# Tuning an antibody against an Mth938-like domain-containing protein

The target, an Mth938-like domain-containing protein: MIDSYTFGRIVIDGETYTNDVIIFPNRVKDNWWRKEGHILNPEDLKEVSEESPEVLIVGKGANGRLTVPPETRDYIESQGVDLIVEKSDKATETYNEIKDKKKVVAAFHLTC

The starting antibody Fv: VH: QVQLQESGPGLVKPSETLSLTCTVSGFSVKYYELHWVRQAPGKGLEWLGVIKPFGRTDYNTPFTSRLTISVDTSKNQFSLKLSSVTAADTAVYYCARAYTSALDHWGQGTLVTVSS VL: EIVLTQSPDFQSVTPKEKVTITCRASQSVRNRLHWYQQKPDQSPKLLIKHVSQSVSGIPSRFSGSGSGTDFTLTINSLEAEDAATYYCQQNLNNRLTFGQGTKLEIK

Structure prediction before any mutation:
């Protein structure tokens, strides 16, 4: 469960994270690094594809600066994964709403 | 527009290696599951194997010792090599792309004859 | 290995009739069952995906149904150009298998 989110800070099950994260069903990947800081590439999502979720939520950052290109959307959707892309504050609400209903992975950009 | 096209020699001698290339356009070979399927004359479809995003492969059991599927991302191509061929390997060879587990686009196919 | 068994192997059919082709899987393939049409000297063409989902450019007379292990392709009001071989295919675990094929000929 995501307890709170503010610019540059997310609290998940009582643990505070200040770098970008991926939330898996049974763990949190801290320090999620992307090849291009504000462009999401399929290479950045290799672990997500290995998890085979029903839904991938992408938090674009507080100001929506993380871009999800059409090629990356198609890569994820070609695997049968439903992709939800929202600003990170809305993405936390969506995650908490659906995490108990579906197999969800959520990738968060915490800053811009 | 998604397109796939097979190319390679139409005639291969017994015991040699069959080598085919699939040239694709409209998508990047590195991000999709890409399959080889063959069809012997008058017979049904036989799956050979797949190359998955980021290079992992899986081969149909009868072919595991003879089959190599590879990708060349710089040319946007993927390839098949089948070693030690016999007349039983005479078939039309298809390359195809998977999308949500279905083979949504196929090449035109190329006949490879093992003989002469 | 998941075996797909089609029935019938061959059927001679009259235009405008309703045609059904069945595919039985040796174990559940959930909804990962797809249908292809192959005309003579052509590559296979995706006809129906995920049991019953339509594919762009495929006539509405083609439909699919079933679940689990038993699946059906239906051609409602057959046309002459539908003379072809039809294959079912599963991809539950990334190891594909095809049915043996069903050949339809026009009477």
């Amino acid at each position: 469960m995501i307890d709170s989110y503010t610019f540059g800070r997310i609290v998940i099950d009582g643990e505070t994270y200040t770098n970008d994260v991926i939330i898996f069903p049974n763990r949190v990947k801290d320090n999620w690094w992307r090849k291009e800081g504000h462009i999401l590439n399929p290479e950045d999502l290799k672990e997500v594809s290995e998890e085979s979720p029903e839904v991938l939520i992408v938090g674009k950052g507080a100001n929506g600066r993380l871009t999800v290109p059409p090629e990356t959307r198609d890569y994820i959707e070609s695997q049968g994964v439903d992709l939800i892309v929202e600003k990170s504050d809305k993405a936390t609400e969506t995650y908490n709403e659906i995490k108990d209903k579906k197999k969800v992975v959520a990738a968060f950009h915490l800053t811009c | 527009q998604v397109q796939l096209q097979e190319s390679g020699p139409g005639l291969v001698k017994p015991s040699e290696t069959l080598s085919l290339t699939c040239t694709v356009s409209g998508f990047s070979v590195k991000y999709y599951e890409l399959h080889w399927v063959r069809q012997a004359p008058g017979k049904g479809l036989e799956w050979l194997g797949v190359i998955k995003p980021f290079g992992r492969t899986d081969y149909n059991t009868p072919f595991t010792s003879r089959l190599t599927i590879s990708v060349d991302t710089s040319k946007n191509q993927f390839s098949l090599k089948l070693s030690s061929v016999t007349a039983a390997d005479t078939a039309v060879y298809y390359c195809a792309r998977a999308y949500t587990s279905a083979l949504d686009h196929w090449g035109q196919g190329t006949l490879v004859t093992v003989s002469s | 290995e998941i075996v797909l068994t089609q029935s019938p192997d061959f059927q001679s059919v009259t235009p405008k009739e309703k045609v059904t082709i069945t595919c039985r899987a040796s174990q559940s393939v959930r909804n990962r069952l797809h249908w292809y049409q192959q005309k003579p000297d052509q590559s296979p063409k995706l006809l129906i995906k995920h049991v019953s989902q339509s594919v762009s450019g495929i006539p509405s007379r083609f439909s699919g149904s079933g679940s689990g292990t038993d699946f059906t392709l239906t051609i409602n009001s057959l046309e002459a150009e539908d003379a072809a071989t039809y294959y079912c295919q599963q991809n539950l675990n990334n190891r594909l298998t095809f049915g043996q094929g069903t050949k339809l000929e026009i009477k």

HC and LC mark the antibody's heavy and light chains, each numbered sequentially. All structures and binding outcomes here are computational estimates, and none has been measured.

The site is mostly helical and rich in acidic residues. In CDR-H1, HC Lys30 forms a salt bridge with target Glu43, while HC Tyr31 hydrogen-bonds to that glutamate and lies against target Pro42, Glu71 and Tyr75. From CDR-H2, HC Pro53 and Phe54 also meet target Tyr75. HC Tyr32 and Tyr99 hydrogen-bond to target Asp74, and HC Thr100, in CDR-H3, makes a backbone hydrogen bond with target Ser78. This design is the first incumbent, the best so far, which each round modifies and is judged against.

## HC Glu33Leu/Thr100Ser

What happens with leucine at HC 33 and serine at HC 100? Predicted affinity is much lower. HC Leu33 packs against target Gln79, where glutamate had no steady partner, but the antibody shifts and the backbone bond from HC 100 moves from target Ser78 to Glu77. HC Lys30 loses its salt bridge, and HC Tyr99 trades its hydrogen bond to target Asp74 for one to Glu77.

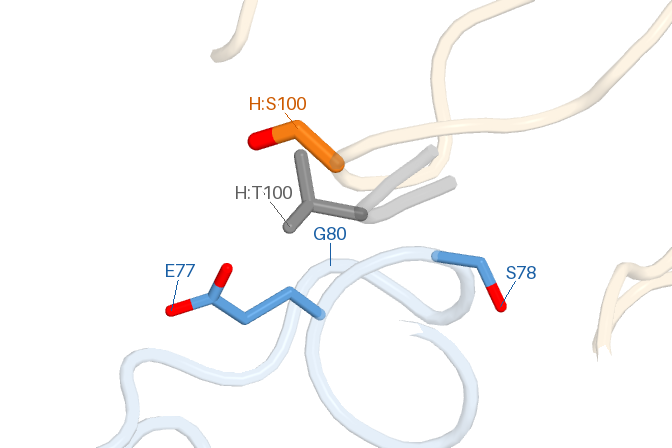
HC Thr100Ser near target Glu77, Ser78 and Gly80, with the old binder laid onto the new pose, the old side chain gray, the new one orange and target residues blue. Dashes in these pictures mark polar contacts in a single prediction; only those that persist from model to model count as bonds in the text.

## HC Thr100Asn

How does asparagine fare at HC 100? It is predicted to stabilize the complex and joins the incumbent. It keeps the backbone bond to target Ser78 and the packing against Gly80, though threonine's packing against Ser78 goes. These contacts do not explain the gain.

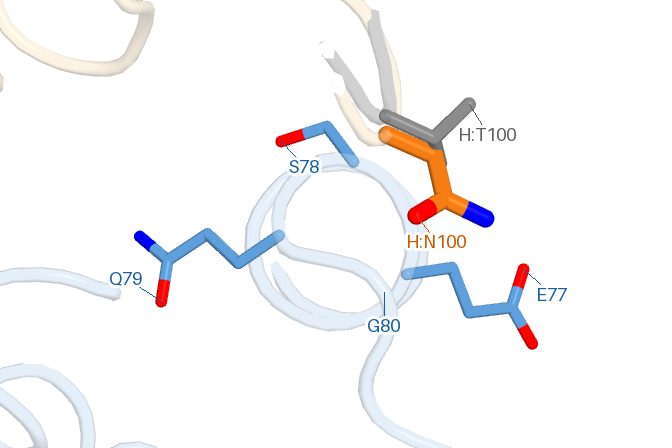
HC Thr100Asn beside target Glu77, Ser78, Gln79 and Gly80.

## HC Tyr99Ile/Asn100Ile and LC Leu96Ile

What about isoleucine at all three positions? The set is computed to be strongly unfavorable, and no reliable binding pose emerges. Isoleucine cannot reproduce the hydrogen bond from HC Tyr99 to target Asp74, and it lacks the ring that lay along Glu77 and Ser78. That is a plausible cause, although the other mutations may contribute.

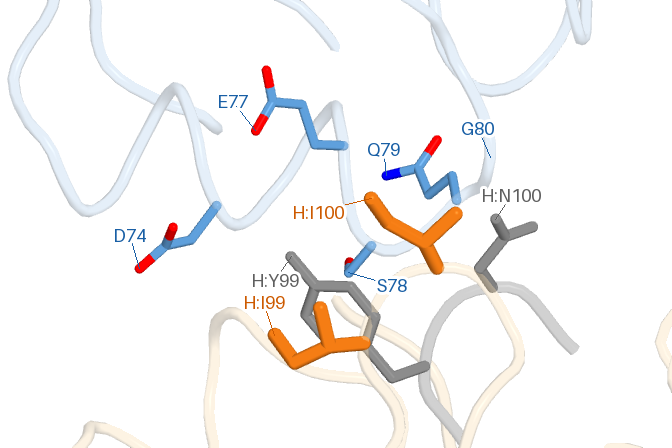
HC Tyr99Ile/Asn100Ile with target Asp74, Glu77, Ser78 and Gly80.

## HC Tyr31Gln/Arg56Thr/Tyr99His

Can glutamine, threonine and histidine take over these positions? They are expected to hurt badly, leaving the antibody's placement uncertain. HC Arg56 only grazed target Glu50, so the likelier cost is losing the tyrosines that bonded to target Glu43 and Asp74.

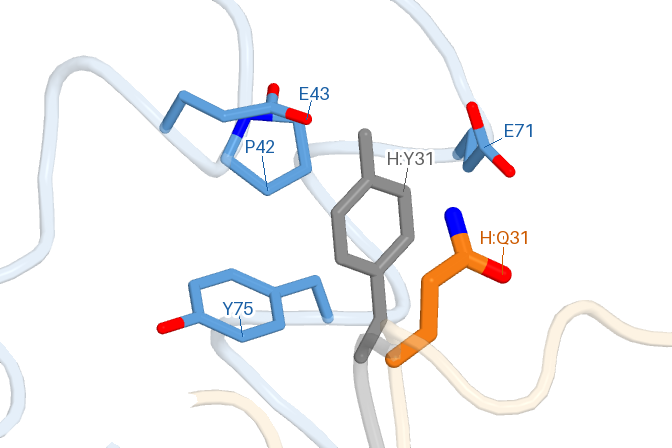
HC Tyr31Gln laid onto the earlier pose, with target Pro42, Glu43, Glu71 and Tyr75.

## HC Tyr31Phe/Pro53Thr/Phe54Tyr/Asn100Asp

What if the aromatics trade places while threonine and aspartate come in? This is predicted to destabilize the complex severely, with no dependable pose to inspect. HC Phe31 lacks the hydroxyl suited to target Glu43, and HC Asp100 brings negative charge toward an acidic surface. Either could matter, but neither is tested alone.

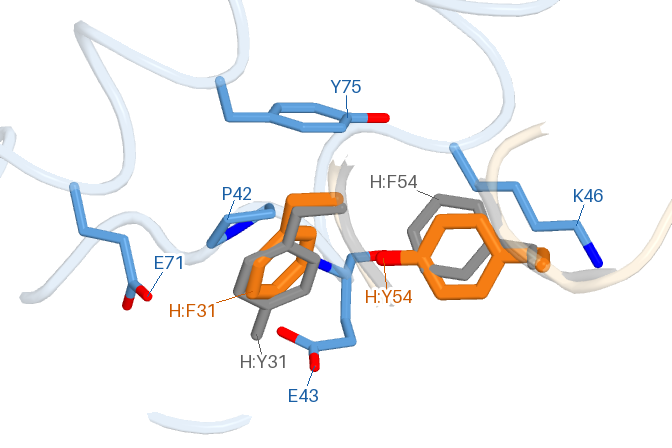
HC Tyr31Phe/Phe54Tyr laid onto the earlier pose, with target Glu43, Lys46 and Tyr75.

## HC Phe54Tyr/Tyr99Glu/Asn100Gln and LC Arg32Asn

How does this polar quartet perform? Predicted affinity falls steeply, and the binding mode is unresolved. HC Glu99 replaces a hydrogen-bond donor with a carboxylate, which target Asp74 and Glu77 would probably repel. LC Arg32 had no lasting contact to lose.

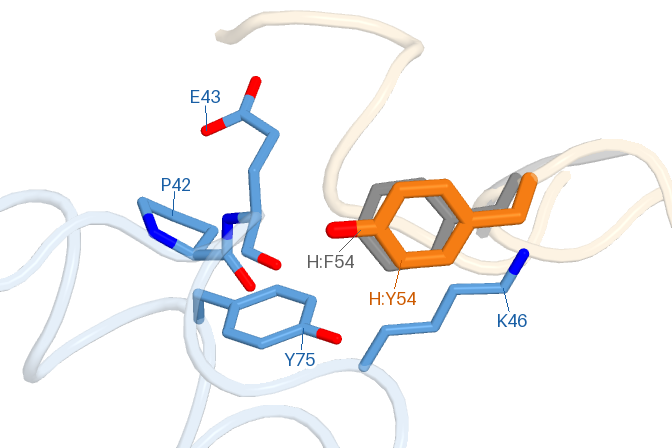
HC Phe54Tyr laid onto the earlier pose, with target Pro42, Glu43, Lys46 and Tyr75.

## HC Pro53Asp/Tyr99Trp

What do aspartate at HC 53 and a larger ring at HC 99 bring? The pair is computed to be unfavorable. HC Asp53 stays against target Tyr75 and adds hydrogen bonds to it, Ser49 and Gln79. HC Trp99 preserves the tyrosine's packing, but neither it nor HC Tyr32 now bonds to target Asp74. The new bonds apparently do not make up for that loss.

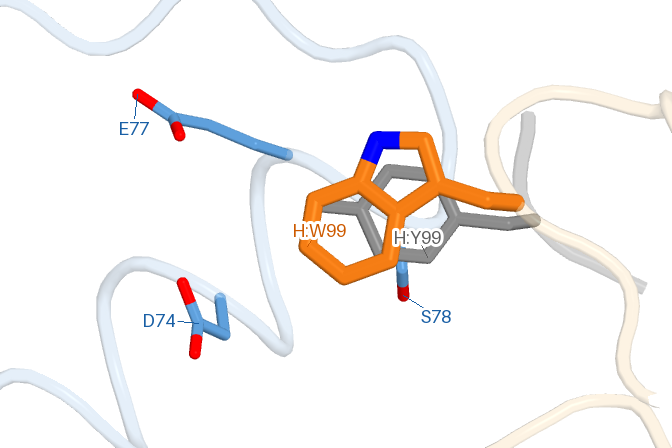
HC Tyr99Trp beside target Asp74, Glu77 and Ser78.

## HC Tyr31Asp/Tyr32Trp/Phe54Tyr/Arg56Tyr

What comes of one aspartate and three new aromatics? They are expected to hurt greatly, and the antibody cannot be placed with confidence. HC Asp31 would put an acid near target Glu43 and Glu71, while HC Trp32 lacks the hydroxyl that suits target Asp74. Both are reasonable suspects.

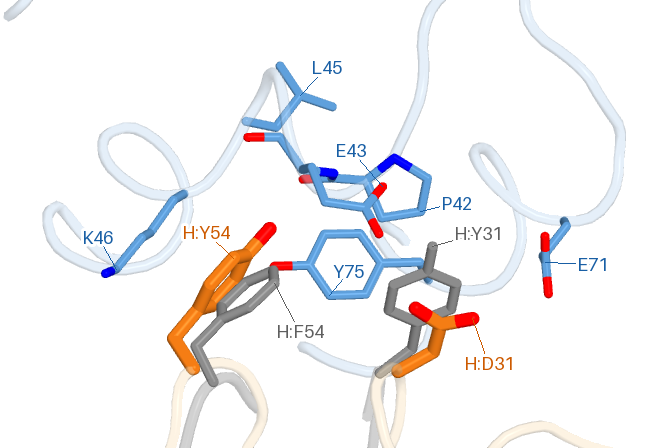
HC Tyr31Asp/Phe54Tyr laid onto the earlier pose, with target Glu43, Lys46, Glu71 and Tyr75.

## HC Ser28Lys/Leu103Phe

What about lysine at HC 28 with phenylalanine at HC 103? Predicted affinity is higher, and both mutations are carried forward. Serine barely reached target Glu71, whereas the longer, positively charged lysine packs against it and forms a salt bridge. HC 103 has no steady target contact before or after, so the bridge is an appealing explanation, though its effect is not isolated.

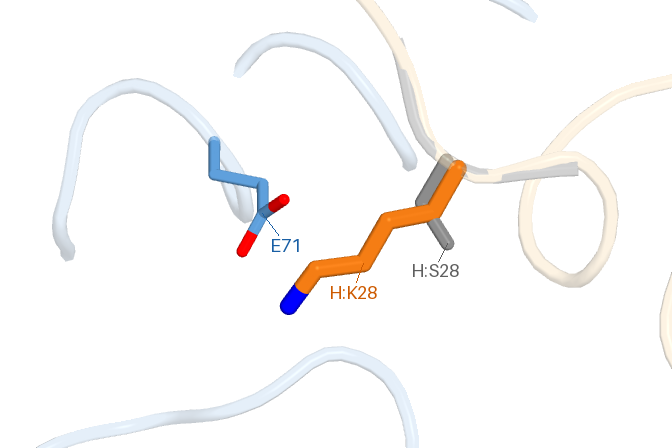
HC Ser28Lys beside target Glu71.

## HC Lys28Ser/Tyr31Val/Tyr32His/Phe54Met

What if serine returns while valine, histidine and methionine replace three aromatics? The result is computed to be highly unfavorable, with no trustworthy pose. It removes the lysine paired with target Glu71, the tyrosines bonded to Glu43 and Asp74, and the ring against Lys46 and Tyr75. Their individual costs cannot be separated.

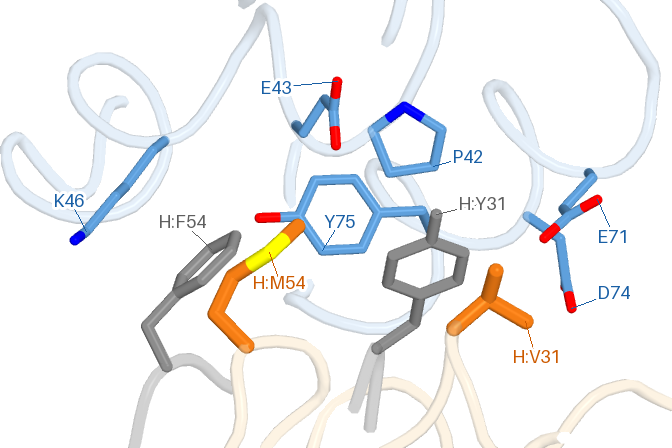
HC Tyr31Val/Phe54Met with target Glu43, Lys46, Glu71 and Tyr75.

## HC Tyr32Asn/Pro53Asn/Asn100Ser

How do small polar residues fare across the three HC loops? They are predicted to destabilize the complex sharply. HC Asn53 still meets target Tyr75, and HC Ser100 retains the backbone bond to target Ser78. The clearest loss is at HC 32, where asparagine seems too short to reach target Asp74 or Ser78.

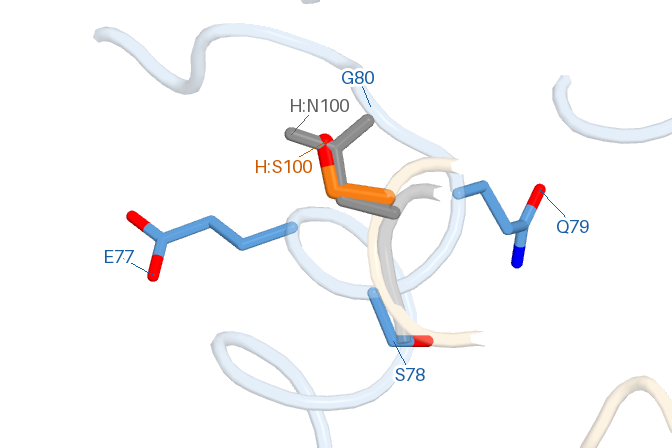
HC Asn100Ser beside target Glu77, Ser78, Gln79 and Gly80.

## HC Glu33Ile and LC Arg30Ser/Val51Ala/Val55Ala

What does isoleucine at HC 33 do alongside three smaller LC side chains? The combination is expected to help, and all four mutations enter the incumbent. HC Ile33 only brushes target Gln79, and the LC positions make no persistent target contact in either form. Removing an acid near an acidic site might contribute, but the contacts offer no clear explanation, and the earlier pair containing HC Leu33 fared poorly.

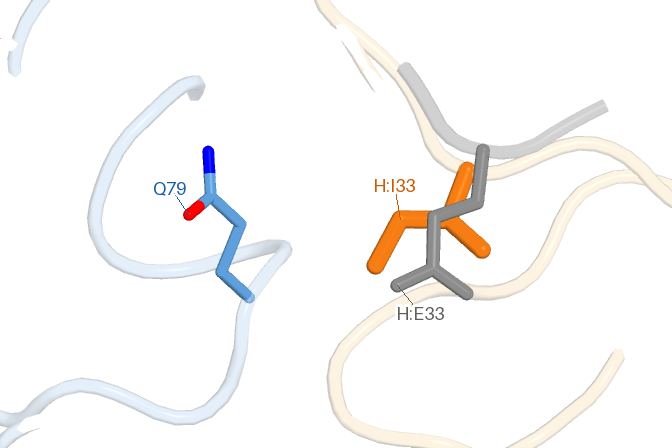
HC Glu33Ile beside target Gln79.

## HC Lys30Leu/Ser101Asn/Ala102Gly

What follows from leucine at HC 30, with asparagine and glycine in CDR-H3? The trio is computed to be favorable and is kept. The salt bridge from HC 30 to target Glu43 disappears, HC 101 still just skims target Ser78, and HC 102 remains without a steady partner. Elsewhere, HC Tyr32 gains packing against target Asp74, as does HC Phe54 against target Pro42. A closer fit of these rings may offset the lost bridge.

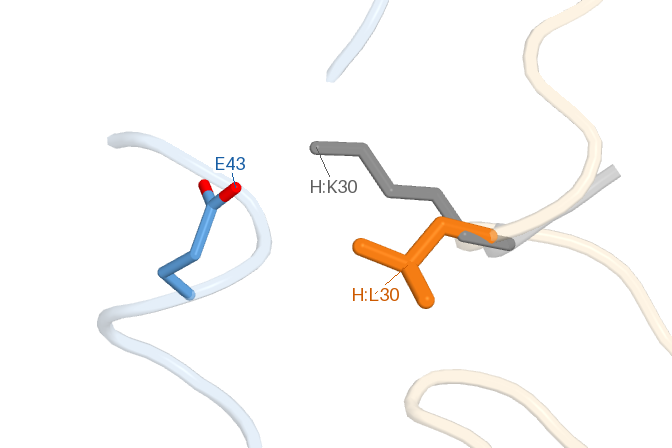
HC Lys30Leu with target Glu43.

## HC Asn100Pro

Does proline suit HC 100? Predicted affinity is lower. Proline packs against target Ser78, Gln79 and Gly80, but the backbone bond to Ser78 is gone, probably because proline has no amide hydrogen to donate. HC Ile33 settles against target Gln79, while HC Tyr99 loses its packing with target Glu77.

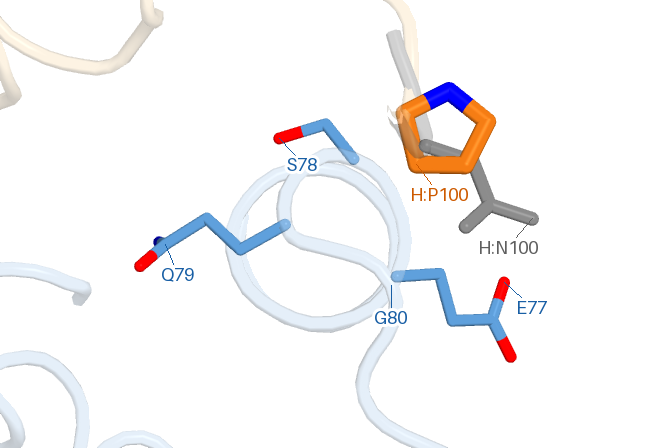
HC Asn100Pro beside target Glu77, Ser78, Gln79 and Gly80.

## HC Tyr31Asp/Ala98Met

What about aspartate at HC 31 with methionine at HC 98? The pair is expected to hurt severely and yields no convincing pose. Aspartate gives up the ring against target Pro42 and Tyr75 and may repel Glu43 and Glu71. Methionine could also crowd the spot where alanine lightly touched target Ser78.

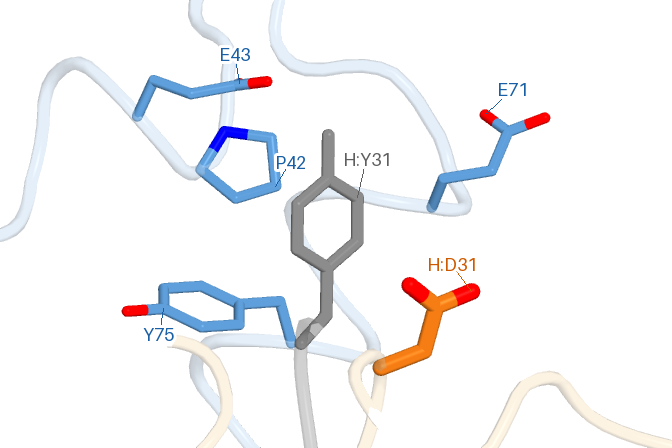
HC Tyr31Asp with target Pro42, Glu43, Glu71 and Tyr75.

## HC Tyr31Gln/Phe54Gln/Tyr99Arg

Can glutamines and an arginine stand in for three rings? Predicted affinity is far lower, and the docking becomes uncertain. The old rings covered a patch running from target Pro42 and Lys46 to Asp74 and Ser78. Flexible polar side chains probably cannot match that packing, even with arginine's complementary charge.

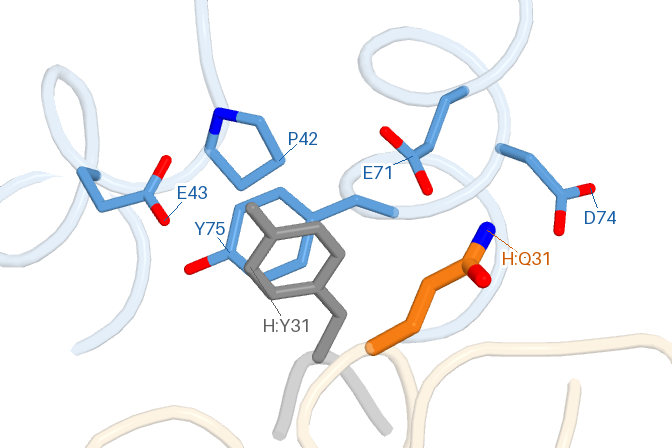
HC Tyr31Gln laid onto the earlier pose, with target Pro42, Glu43, Glu71 and Tyr75.

## HC Lys28Val/Tyr32Trp/Pro53Ala/Tyr99Phe

How does this largely nonpolar set perform? It is predicted to destabilize the complex greatly. Each new residue still packs against the target, but HC 28 loses its salt bridge to target Glu71, and HC 32 and 99 lose their hydrogen bonds to target Asp74. HC Tyr31 also comes away from target Tyr75. Packing alone appears insufficient here.

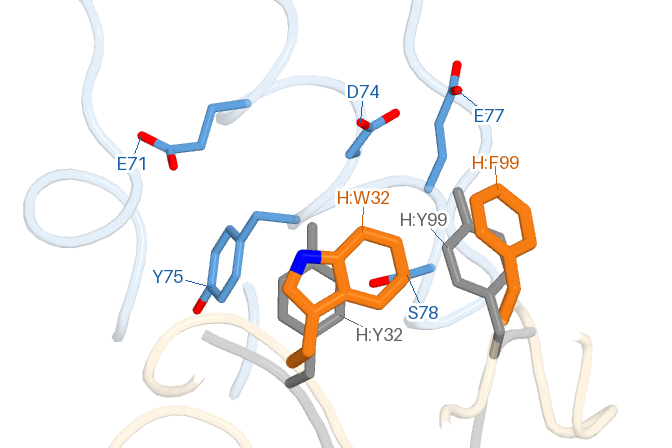
HC Tyr32Trp/Tyr99Phe with target Asp74, Tyr75, Glu77 and Ser78.

## What this target wants from a binder

The best design carries HC Ser28Lys/Lys30Leu/Glu33Ile/Thr100Asn/Ser101Asn/Ala102Gly/Leu103Phe and LC Arg30Ser/Val51Ala/Val55Ala. Its predicted affinity is much higher than the starting antibody's, and its interface is modelled with confidence.

The final sequence: VH: QVQLQESGPGLVKPSETLSLTCTVSGFKVLYYILHWVRQAPGKGLEWLGVIKPFGRTDYNTPFTSRLTISVDTSKNQFSLKLSSVTAADTAVYYCARAYNNGFDHWGQGTLVTVSS VL: EIVLTQSPDFQSVTPKEKVTITCRASQSVSNRLHWYQQKPDQSPKLLIKHASQSASGIPSRFSGSGSGTDFTLTINSLEAEDAATYYCQQNLNNRLTFGQGTKLEIK

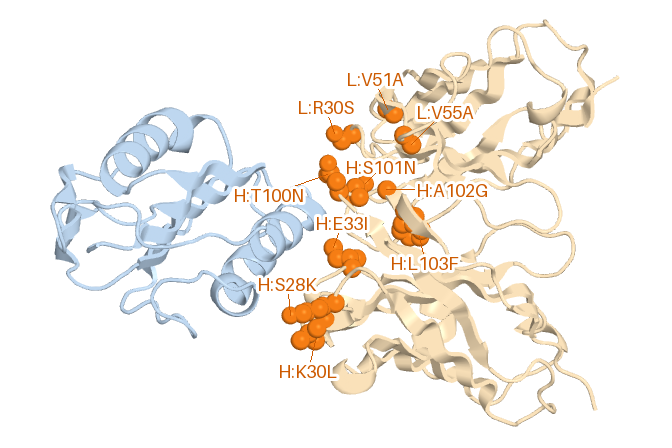
The whole final complex, with the target pale blue, the binder pale orange and side chains that differ from the start as orange spheres.

The predictions favor an aromatic HC surface that also donates hydrogen bonds to the target's acids. That means tyrosine at HC 31 for target Glu43, and at HC 32 and 99 for target Asp74. HC Pro53 and Phe54 supply nonpolar packing around target Tyr75. HC 100 needs a backbone able to bond with target Ser78, and asparagine does best among the single mutations tried. Lysine at HC 28 pairs well with target Glu71, whereas the salt bridge from HC 30 appears dispensable.

The predictions argue against proline at HC 100, acids or smaller side chains in place of the tyrosines, and rings that keep the packing but drop the bonds to target Asp74. Apart from the proline, these cautions rest on combined mutations, so they describe a pattern more securely than the cost of any one change.